# Mutations in a minibinder against Escherichia coli YncG

The target is the uncharacterized GST-like protein YncG from Escherichia coli.

Target sequence: MIKVYGVPGWGSTISELMLTLADIPYQFVDVSGFDHEGASRELLKTLNPLCQVPTLALENDEIMTETAAIALMVLDRRPDLAPPVGRAERQLFQRLLVWLVANVYPTFTFADYPERWAPDAPEQLKKNVIEYRKSLYIWLNSQLTAEPYAFGEQLTLVDCYLCTMRTWGPGHEWFQDNATNISAIADAVCQLPKLQEVLKRNEII

Starting binder sequence: SKPYEELTPEEKLEREQAEDSSPVVAEVRRLLAKGKRRGISLTEEQVEEIIAFARANPDLSEEEIDEMFRILFANGGSISNEDFDRLMALFR

All structures and binding effects described here are computed predictions, and none has been measured.

## Round 1: K36R

Lys36, in binder helix 2, rests against target Trp10, Asp112 and Tyr113 and hydrogen-bonds to the Asp112 backbone. Arginine is predicted to be harmless but no better, so the starting design remains the reference. It keeps these contacts and adds a salt bridge to target Asp35 and a hydrogen bond to target His36. The loss of the salt bridge between binder Lys34 and target Glu203 may offset those gains.

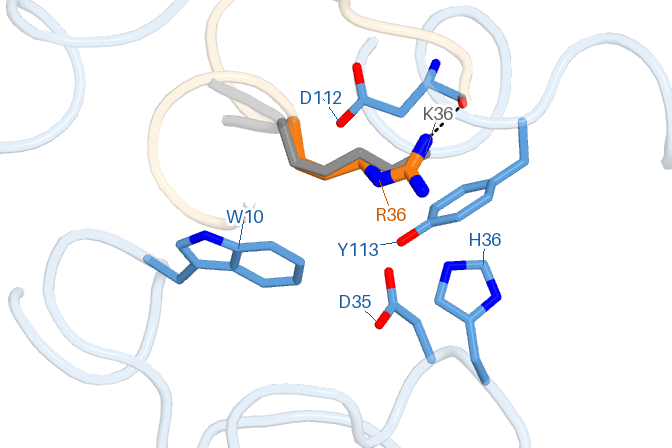
K36R, with the old side chain in gray, the new one in orange, and target Trp10, Asp35, His36, Asp112 and Tyr113 in blue. These views use one predicted model apiece and draw its polar contacts as dashes; the text goes by what most predictions agree on, which may be fewer bonds.

## Round 2: R37W

The neighbouring binder residue, Arg37, lies against target Trp10 and Trp168, pairs with Asp112 and forms a backbone hydrogen bond with Gly169. With tryptophan, predicted affinity decreases, and the mutation is dropped. The model cannot place this binder reliably. A rigid, neutral ring is probably a poor fit for a site occupied by a flexible, positive chain.

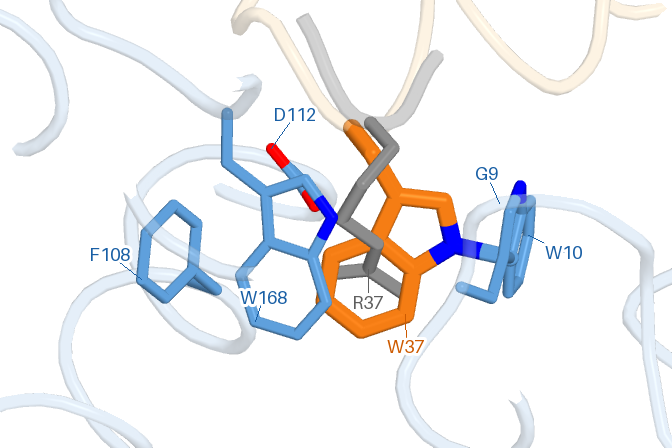
R37W among target Gly9, Trp10, Phe108, Asp112 and Trp168.

## Round 3: L13Y and F73R

Leu13, in binder helix 1, contacts target Val31, Ala39, Ser40 and Leu43, while Phe73 in helix 4 has no consistent partner on the target. The pair of mutations is predicted to be helpful, and both enter the reference.

Tyr13 stays against target Leu43 and hydrogen-bonds to the Asp30 backbone, which a leucine side chain cannot do. Binder Gln17 gives up its own bond to that backbone, and binder Pro9 leaves Leu43. Because Arg73 forms no lasting contact, the tyrosine is the likelier contributor, although this round does not separate them.

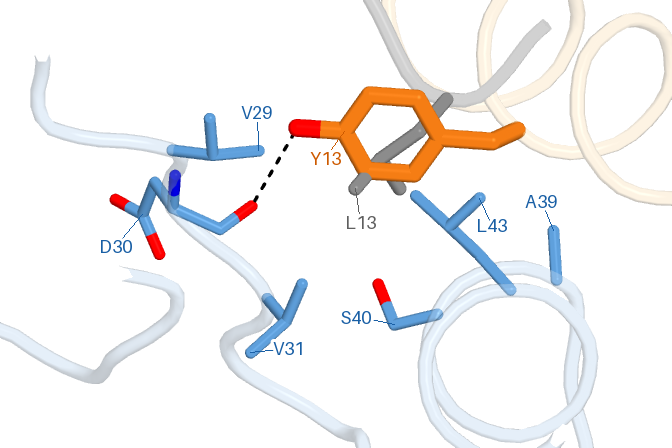
L13Y beside target Val29, Asp30, Val31, Ala39, Ser40 and Leu43.

## Round 4: A26K and R38Y

Both positions lie in binder helix 2, where Ala26 does not regularly engage the target and Arg38 only grazes target Thr167. Predicted affinity is essentially unchanged, and neither mutation is kept. The new side chains are as peripheral as the old ones. Binder Glu44 gains a hydrogen bond to target His36, while binder Lys36 loses hold of target Asp112 and binder Ser41 loses its bond to target Lys126.

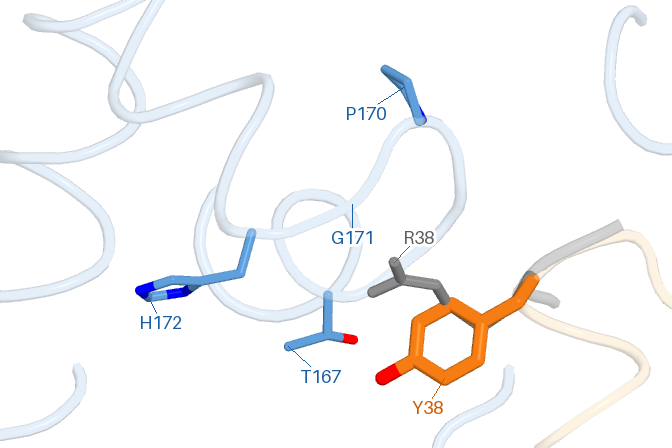
R38Y near target Thr167, Pro170, Gly171 and His172.

## Round 5: V47I

Val47, in binder helix 3, sits against target His36. Isoleucine is predicted to be tolerated without benefit, and the reference stands. The larger side chain meets the same histidine, which suggests that valine already supplies the useful nonpolar contact.

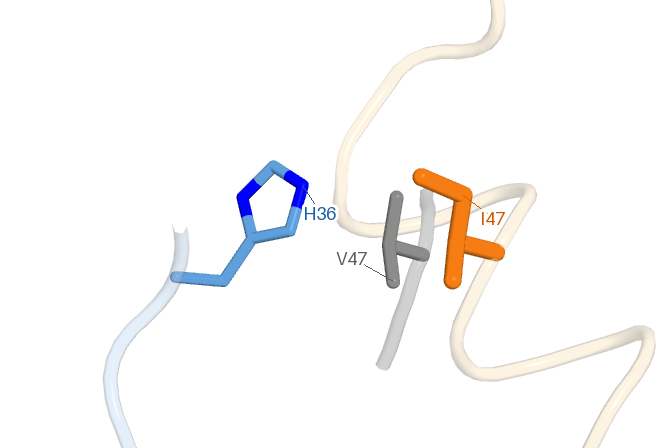
V47I next to target His36.

## Round 6: A26K

This round changes only binder Ala26, the helix 2 residue with no regular target partner. By the model, the variant is about as likely to bind as the reference, and alanine stays. Lysine finds no partner either. Hydrogen bonds appear elsewhere, from binder Gln17 to the target Asp30 backbone and from the binder Gly76 backbone to target Lys126, without evident effect.

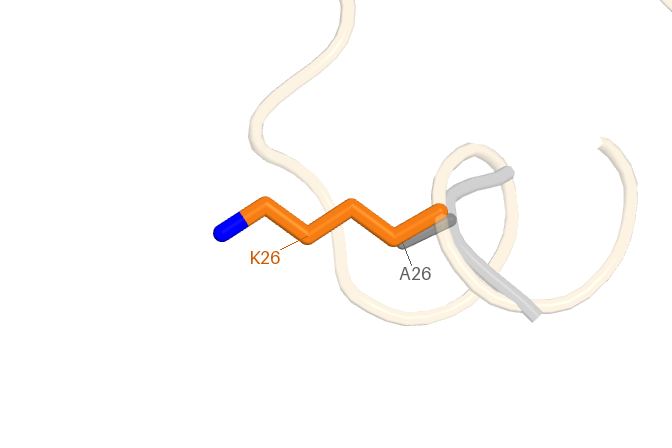
A26K, with no target residue near enough to draw.

## Round 7: R38L and S41Y

Binder Arg38 skims target Thr167, and Ser41, in the loop after helix 2, hydrogen-bonds to target Lys126. Together the mutations are predicted to be slightly harmful and are set aside. Leu38 makes only faint contacts, while Tyr41 lies against target Glu115 and bonds to it in place of Lys126. Binder Lys36 loses its bond to target Asp112 and its contact with Tyr113. The bulky ring may disturb the nearby fit, but either mutation could be responsible.

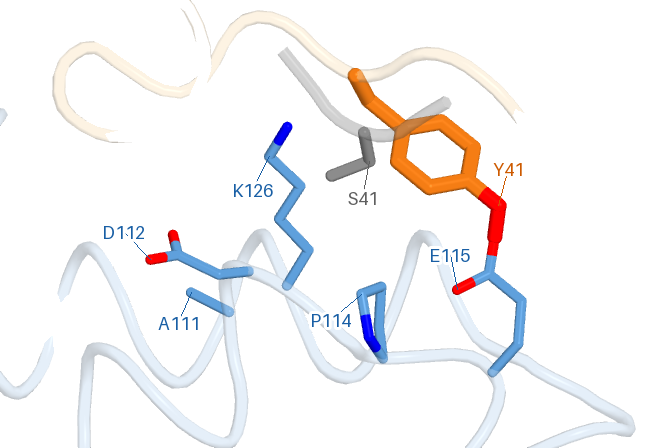
S41Y with target Ala111, Asp112, Pro114, Glu115 and Lys126.

## Round 8: E44D

Glu44, in binder helix 3, touches target His36 and hydrogen-bonds to the backbone of target Glu37, close to that residue's negative charge. Predicted affinity increases with aspartate, which joins the reference. Asp44 hydrogen-bonds to target His36 and forms a salt bridge with target Arg116, and binder Ser41 gains contact with target Pro114. Shortening the side chain by a methylene appears to exchange a repulsive neighbour for an attractive one without altering the binder's charge.

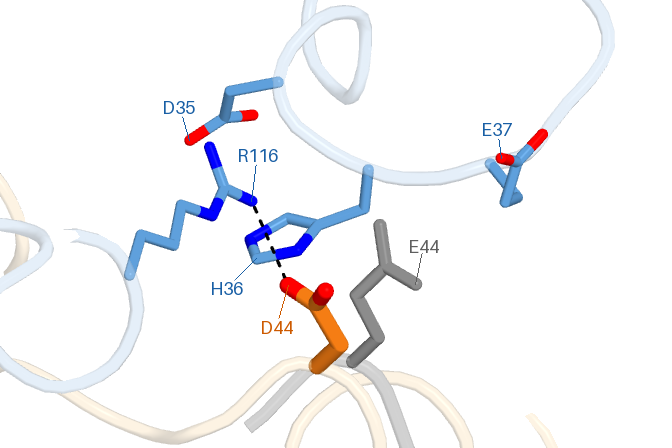
E44D among target Asp35, His36, Glu37 and Arg116.

## Round 9: R29F

Arg29, in binder helix 2, makes no persistent contact with the target. Phenylalanine leaves predicted affinity about level and is not adopted. The ring also fails to engage, so its hydrophobic surface probably goes unused. Elsewhere, binder Tyr13 gains contact with target Ala39 and Ser40, while binder Lys12 loses a salt bridge to target Glu42.

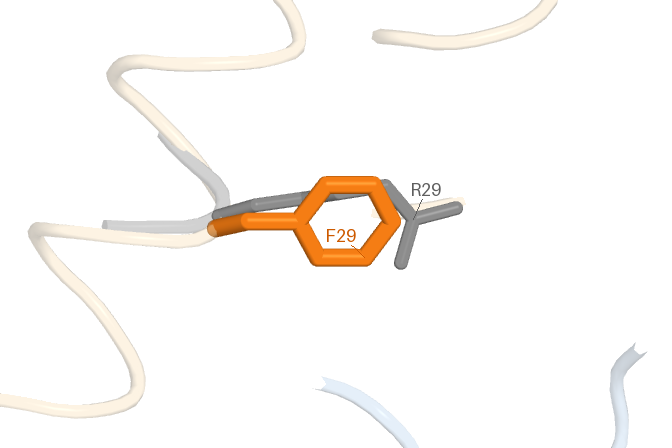
R29F, with no target residue within drawing range.

## Round 10: R30Y, T43Y and D44H

Binder Arg30 in helix 2 forms a salt bridge with target Glu203, loop residue Thr43 rests on target Glu115, and Asp44 holds target His36 and Arg116. The combination is predicted to be severely damaging and is discarded. No dependable bound structure emerges. Removing the binder's partners for both Glu203 and Arg116 is a plausible cause, though the share of each mutation is unknown.

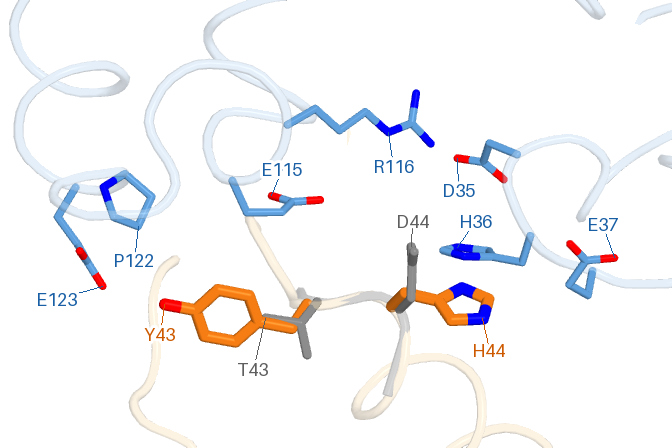
D44H and T43Y with nearby target residues, including His36, Glu37, Glu115 and Arg116.

## Round 11: R38Y

In the current reference, binder Arg38 hydrogen-bonds to the backbone of target Thr167. Tyrosine alone is predicted to be harmless, with no gain to warrant keeping it. It brushes target Thr167 and Gly169. Binder Arg37 trades its salt bridge with target Asp112 for contact with Gly9 and hydrogen bonds to Thr167 and the Asn202 backbone, apparently a roughly even exchange.

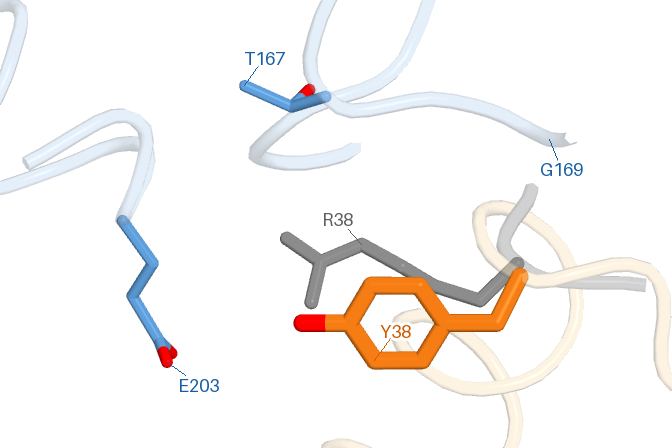
R38Y beside target Thr167, Gly169 and Glu203.

## Round 12: P9R, K36R and L42N

Binder Pro9 in helix 1 contacts target Thr46, Lys36 lies against target Trp10, Asp112 and Tyr113, and loop residue Leu42 just reaches target His36. By the model, this variant is far less likely to bind, and the reference is retained. Its position on the target is too uncertain to assign contacts. K36R was tolerated in the starting design, so suspicion falls on P9R, L42N or the combination.

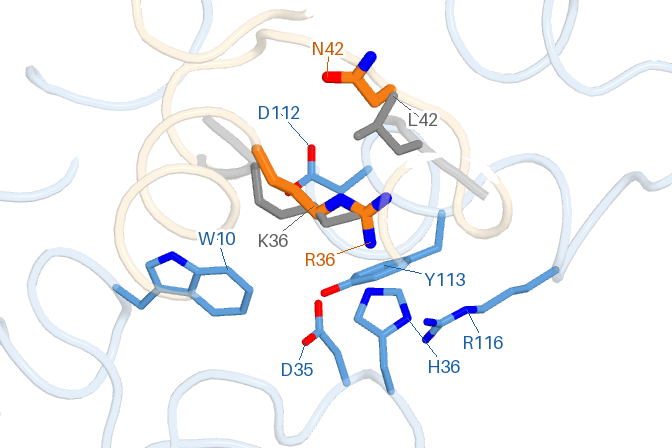
K36R and L42N with target Trp10, Asp35, His36, Asp112, Tyr113 and Arg116.

## Round 13: I65L

Ile65, in binder helix 4, has no stable contact with the target. Leucine is predicted to be neutral and is not carried forward. It too stays out of the interface, and its similar size and hydrophobicity probably make the swap easy to accommodate.

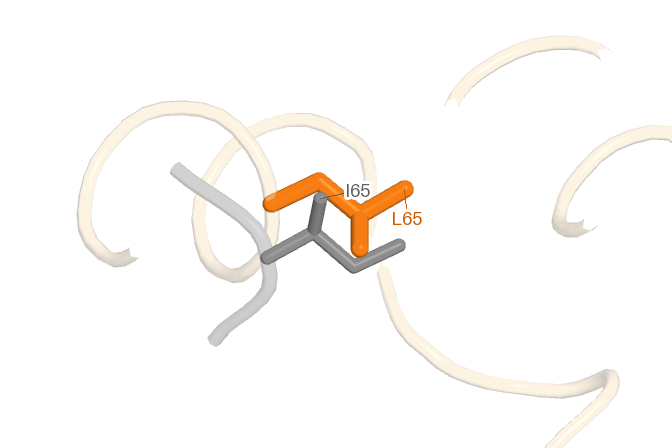
I65L, too far from the target for any target residue to be shown.

## Round 14: A26K, R38Y and S78Y

Binder Ala26 has no regular partner, Arg38 bonds to the target Thr167 backbone, and Ser78, in the loop after helix 4, lightly touches target Lys126. Predicted affinity increases greatly, and all three mutations enter the reference.

Tyr78 lies against target Pro122 and Glu123, whereas Lys26 remains unengaged and Tyr38 only skims Thr167. Binder Arg37 rearranges as in round 11. Since A26K and R38Y made little difference earlier, separately or together, Tyr78 is the likely source of the gain. An aromatic face is well suited to a proline ring and the aliphatic part of a glutamate.

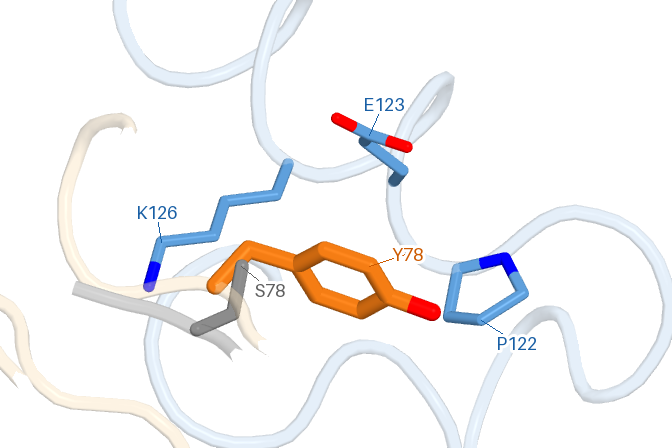
S78Y next to target Pro122, Glu123 and Lys126.

## Round 15: Y13L

Binder Tyr13 now contacts target Val29 and Leu43 and hydrogen-bonds to the Asp30 backbone. Restoring leucine is predicted to be slightly harmful, so tyrosine stays. Leu13 settles against target Ala39 and Ser40 without the hydrogen bond, and binder Lys12 loses its salt bridge to target Glu42. With Arg73 held constant, this supports a modest contribution from the tyrosine itself.

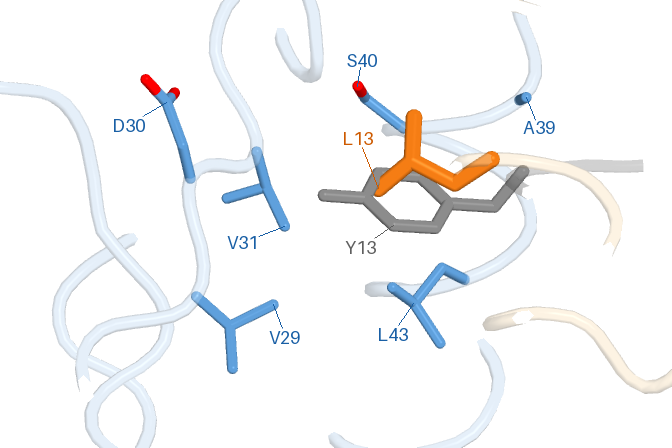
Y13L among target Val29, Asp30, Val31, Ala39, Ser40 and Leu43.

## Round 16: L42K

Leu42, in the binder loop between helices 2 and 3, has only marginal contact with target His36 and Glu115. Lysine is predicted to be highly damaging and is rejected. Its own contacts are equally marginal and do not explain the result. Binder Lys36 and Arg37 do shift their interactions, so leucine may support the shape of this segment in a way that a polar side chain cannot. That would also fit the result for the variant containing L42N.

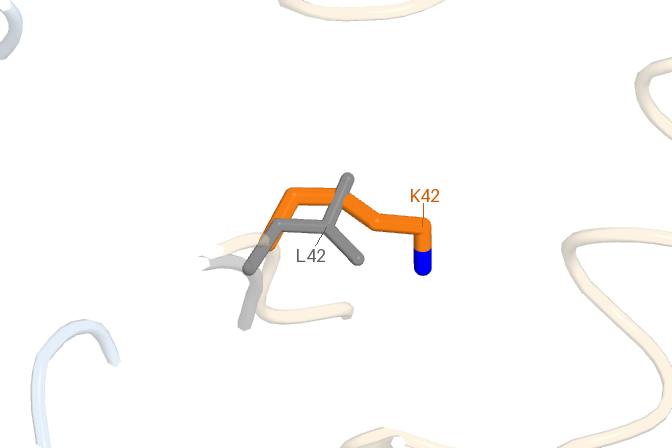
L42K, with no target residue close enough to appear.

## Round 17: Y78S

This reversion removes the binder ring that lies on target Pro122 and Glu123, leaving Lys26 and Tyr38 in place. Predicted affinity decreases sharply, and the reference keeps Tyr78. Serine hydrogen-bonds to target Glu123, while binder Asn75 loses its bond to the same residue. The comparison isolates Tyr78 as a major contributor and suggests that a small polar contact cannot replace the surface covered by the ring.

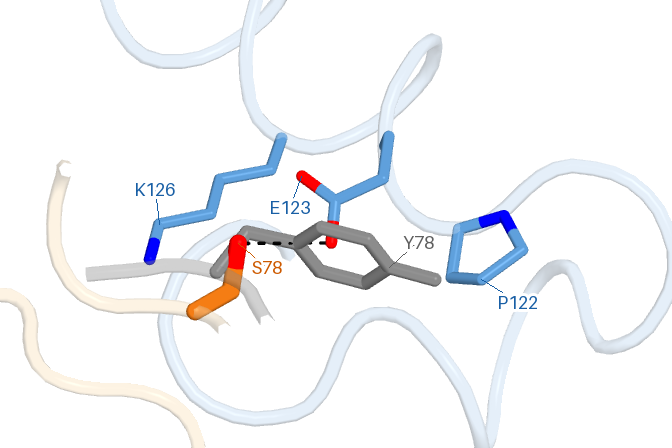
Y78S beside target Pro122, Glu123 and Lys126.

## Round 18: S41Y and V47S

Binder Ser41 fits against target Asp112, Pro114 and Lys126, hydrogen-bonding to the lysine, and binder Val47 contacts target His36. The double mutant is much less likely to bind, by the model, and is not kept. Tyr41 again moves the hydrogen bond to target Glu115, and binder Lys36 again loses its bond to the Asp112 backbone. Ser47 scarcely reaches His36. Losing that nonpolar contact may explain why the penalty exceeds that of round 7, but neither mutation is tested alone.

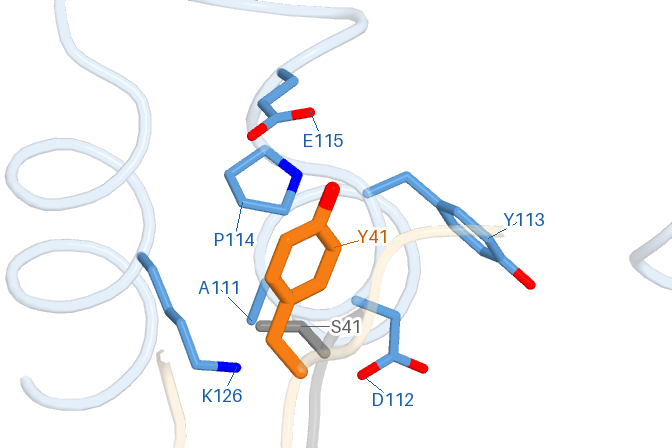
S41Y among target Ala111, Asp112, Tyr113, Pro114, Glu115 and Lys126.

## Round 19: A33Y, K36I and Y78R

In binder helix 2, the Ala33 backbone hydrogen-bonds to target Trp10, and Lys36 engages target Trp10, Asp112 and Tyr113. Binder Tyr78 covers target Pro122 and Glu123. The three mutations together are predicted to be very harmful, leaving the reference unchanged.

Tyr33 keeps the backbone bond and adds contact with target Trp10, Ser32 and Gly33. Arg78 stays on its patch and forms salt bridges with target Glu115 and Glu123. However, Ile36 lacks the Tyr113 contact and the Asp112 hydrogen bond, and binder Arg37 releases target Gly9 and Thr167. These losses and the missing ring at position 78 may outweigh the additions, although no single cause can be assigned.

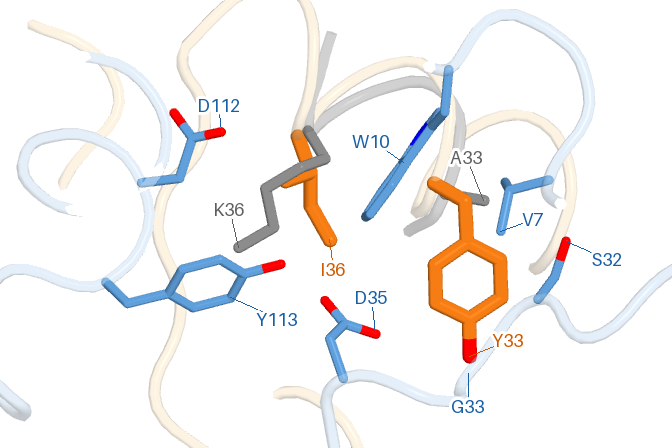
K36I and A33Y with target Val7, Trp10, Ser32, Gly33, Asp35, Asp112 and Tyr113.

## Final design: L13Y, A26K, R38Y, E44D, F73R and S78Y

The best design is the reference established in round 14. By the model, it is far more likely to bind than the starting design, and its interface is predicted with confidence.

Final binder sequence: SKPYEELTPEEKYEREQAEDSSPVVKEVRRLLAKGKRYGISLTDEQVEEIIAFARANPDLSEEEIDEMFRILRANGGYISNEDFDRLMALFR

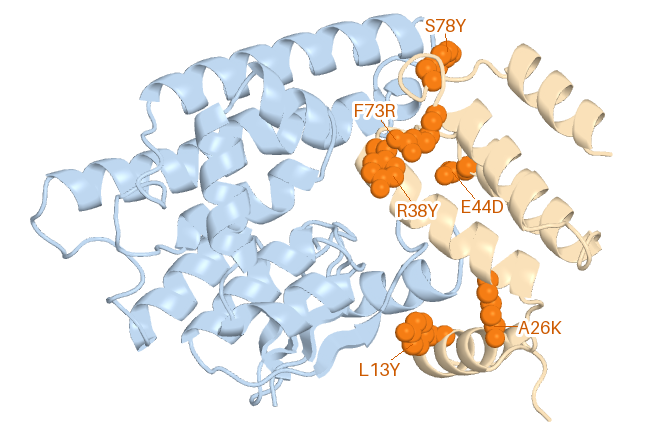
The whole final complex, with the target in pale blue, the binder in pale orange and the side chains that differ from the start as orange spheres.

## What the predictions favor against YncG

The predictions favor long, positive side chains along binder helix 2. Lys36 and Arg37 engage the target surface around Trp10, Asp112 and Trp168, while binder Arg30 and Lys34 pair with target Glu203. Arginine is tolerated at position 36, but tryptophan at 37 is disfavored.

Around this centre, the strongest predicted gain comes from tyrosine at binder position 78, against target Pro122 and Glu123. Aspartate is preferred to glutamate at 44, where it reaches target His36 and Arg116. Tyrosine at 13 offers a smaller advantage, combining nonpolar contact with a bond to the target Asp30 backbone. Leucine at 42 is worth preserving despite its slight contact. Combined mutations also point, less firmly, to a small hydrogen-bonding residue at 41 and a nonpolar one at 47.

The substitutions tried alone at binder positions 26, 29, 38 and 65 make little predicted difference, and the effect of Arg73 remains unresolved. The predictions argue against lysine at 42, serine at 78, and combinations that strip away established salt bridges or add contacts at the expense of those made by Lys36, Arg37 and Tyr78.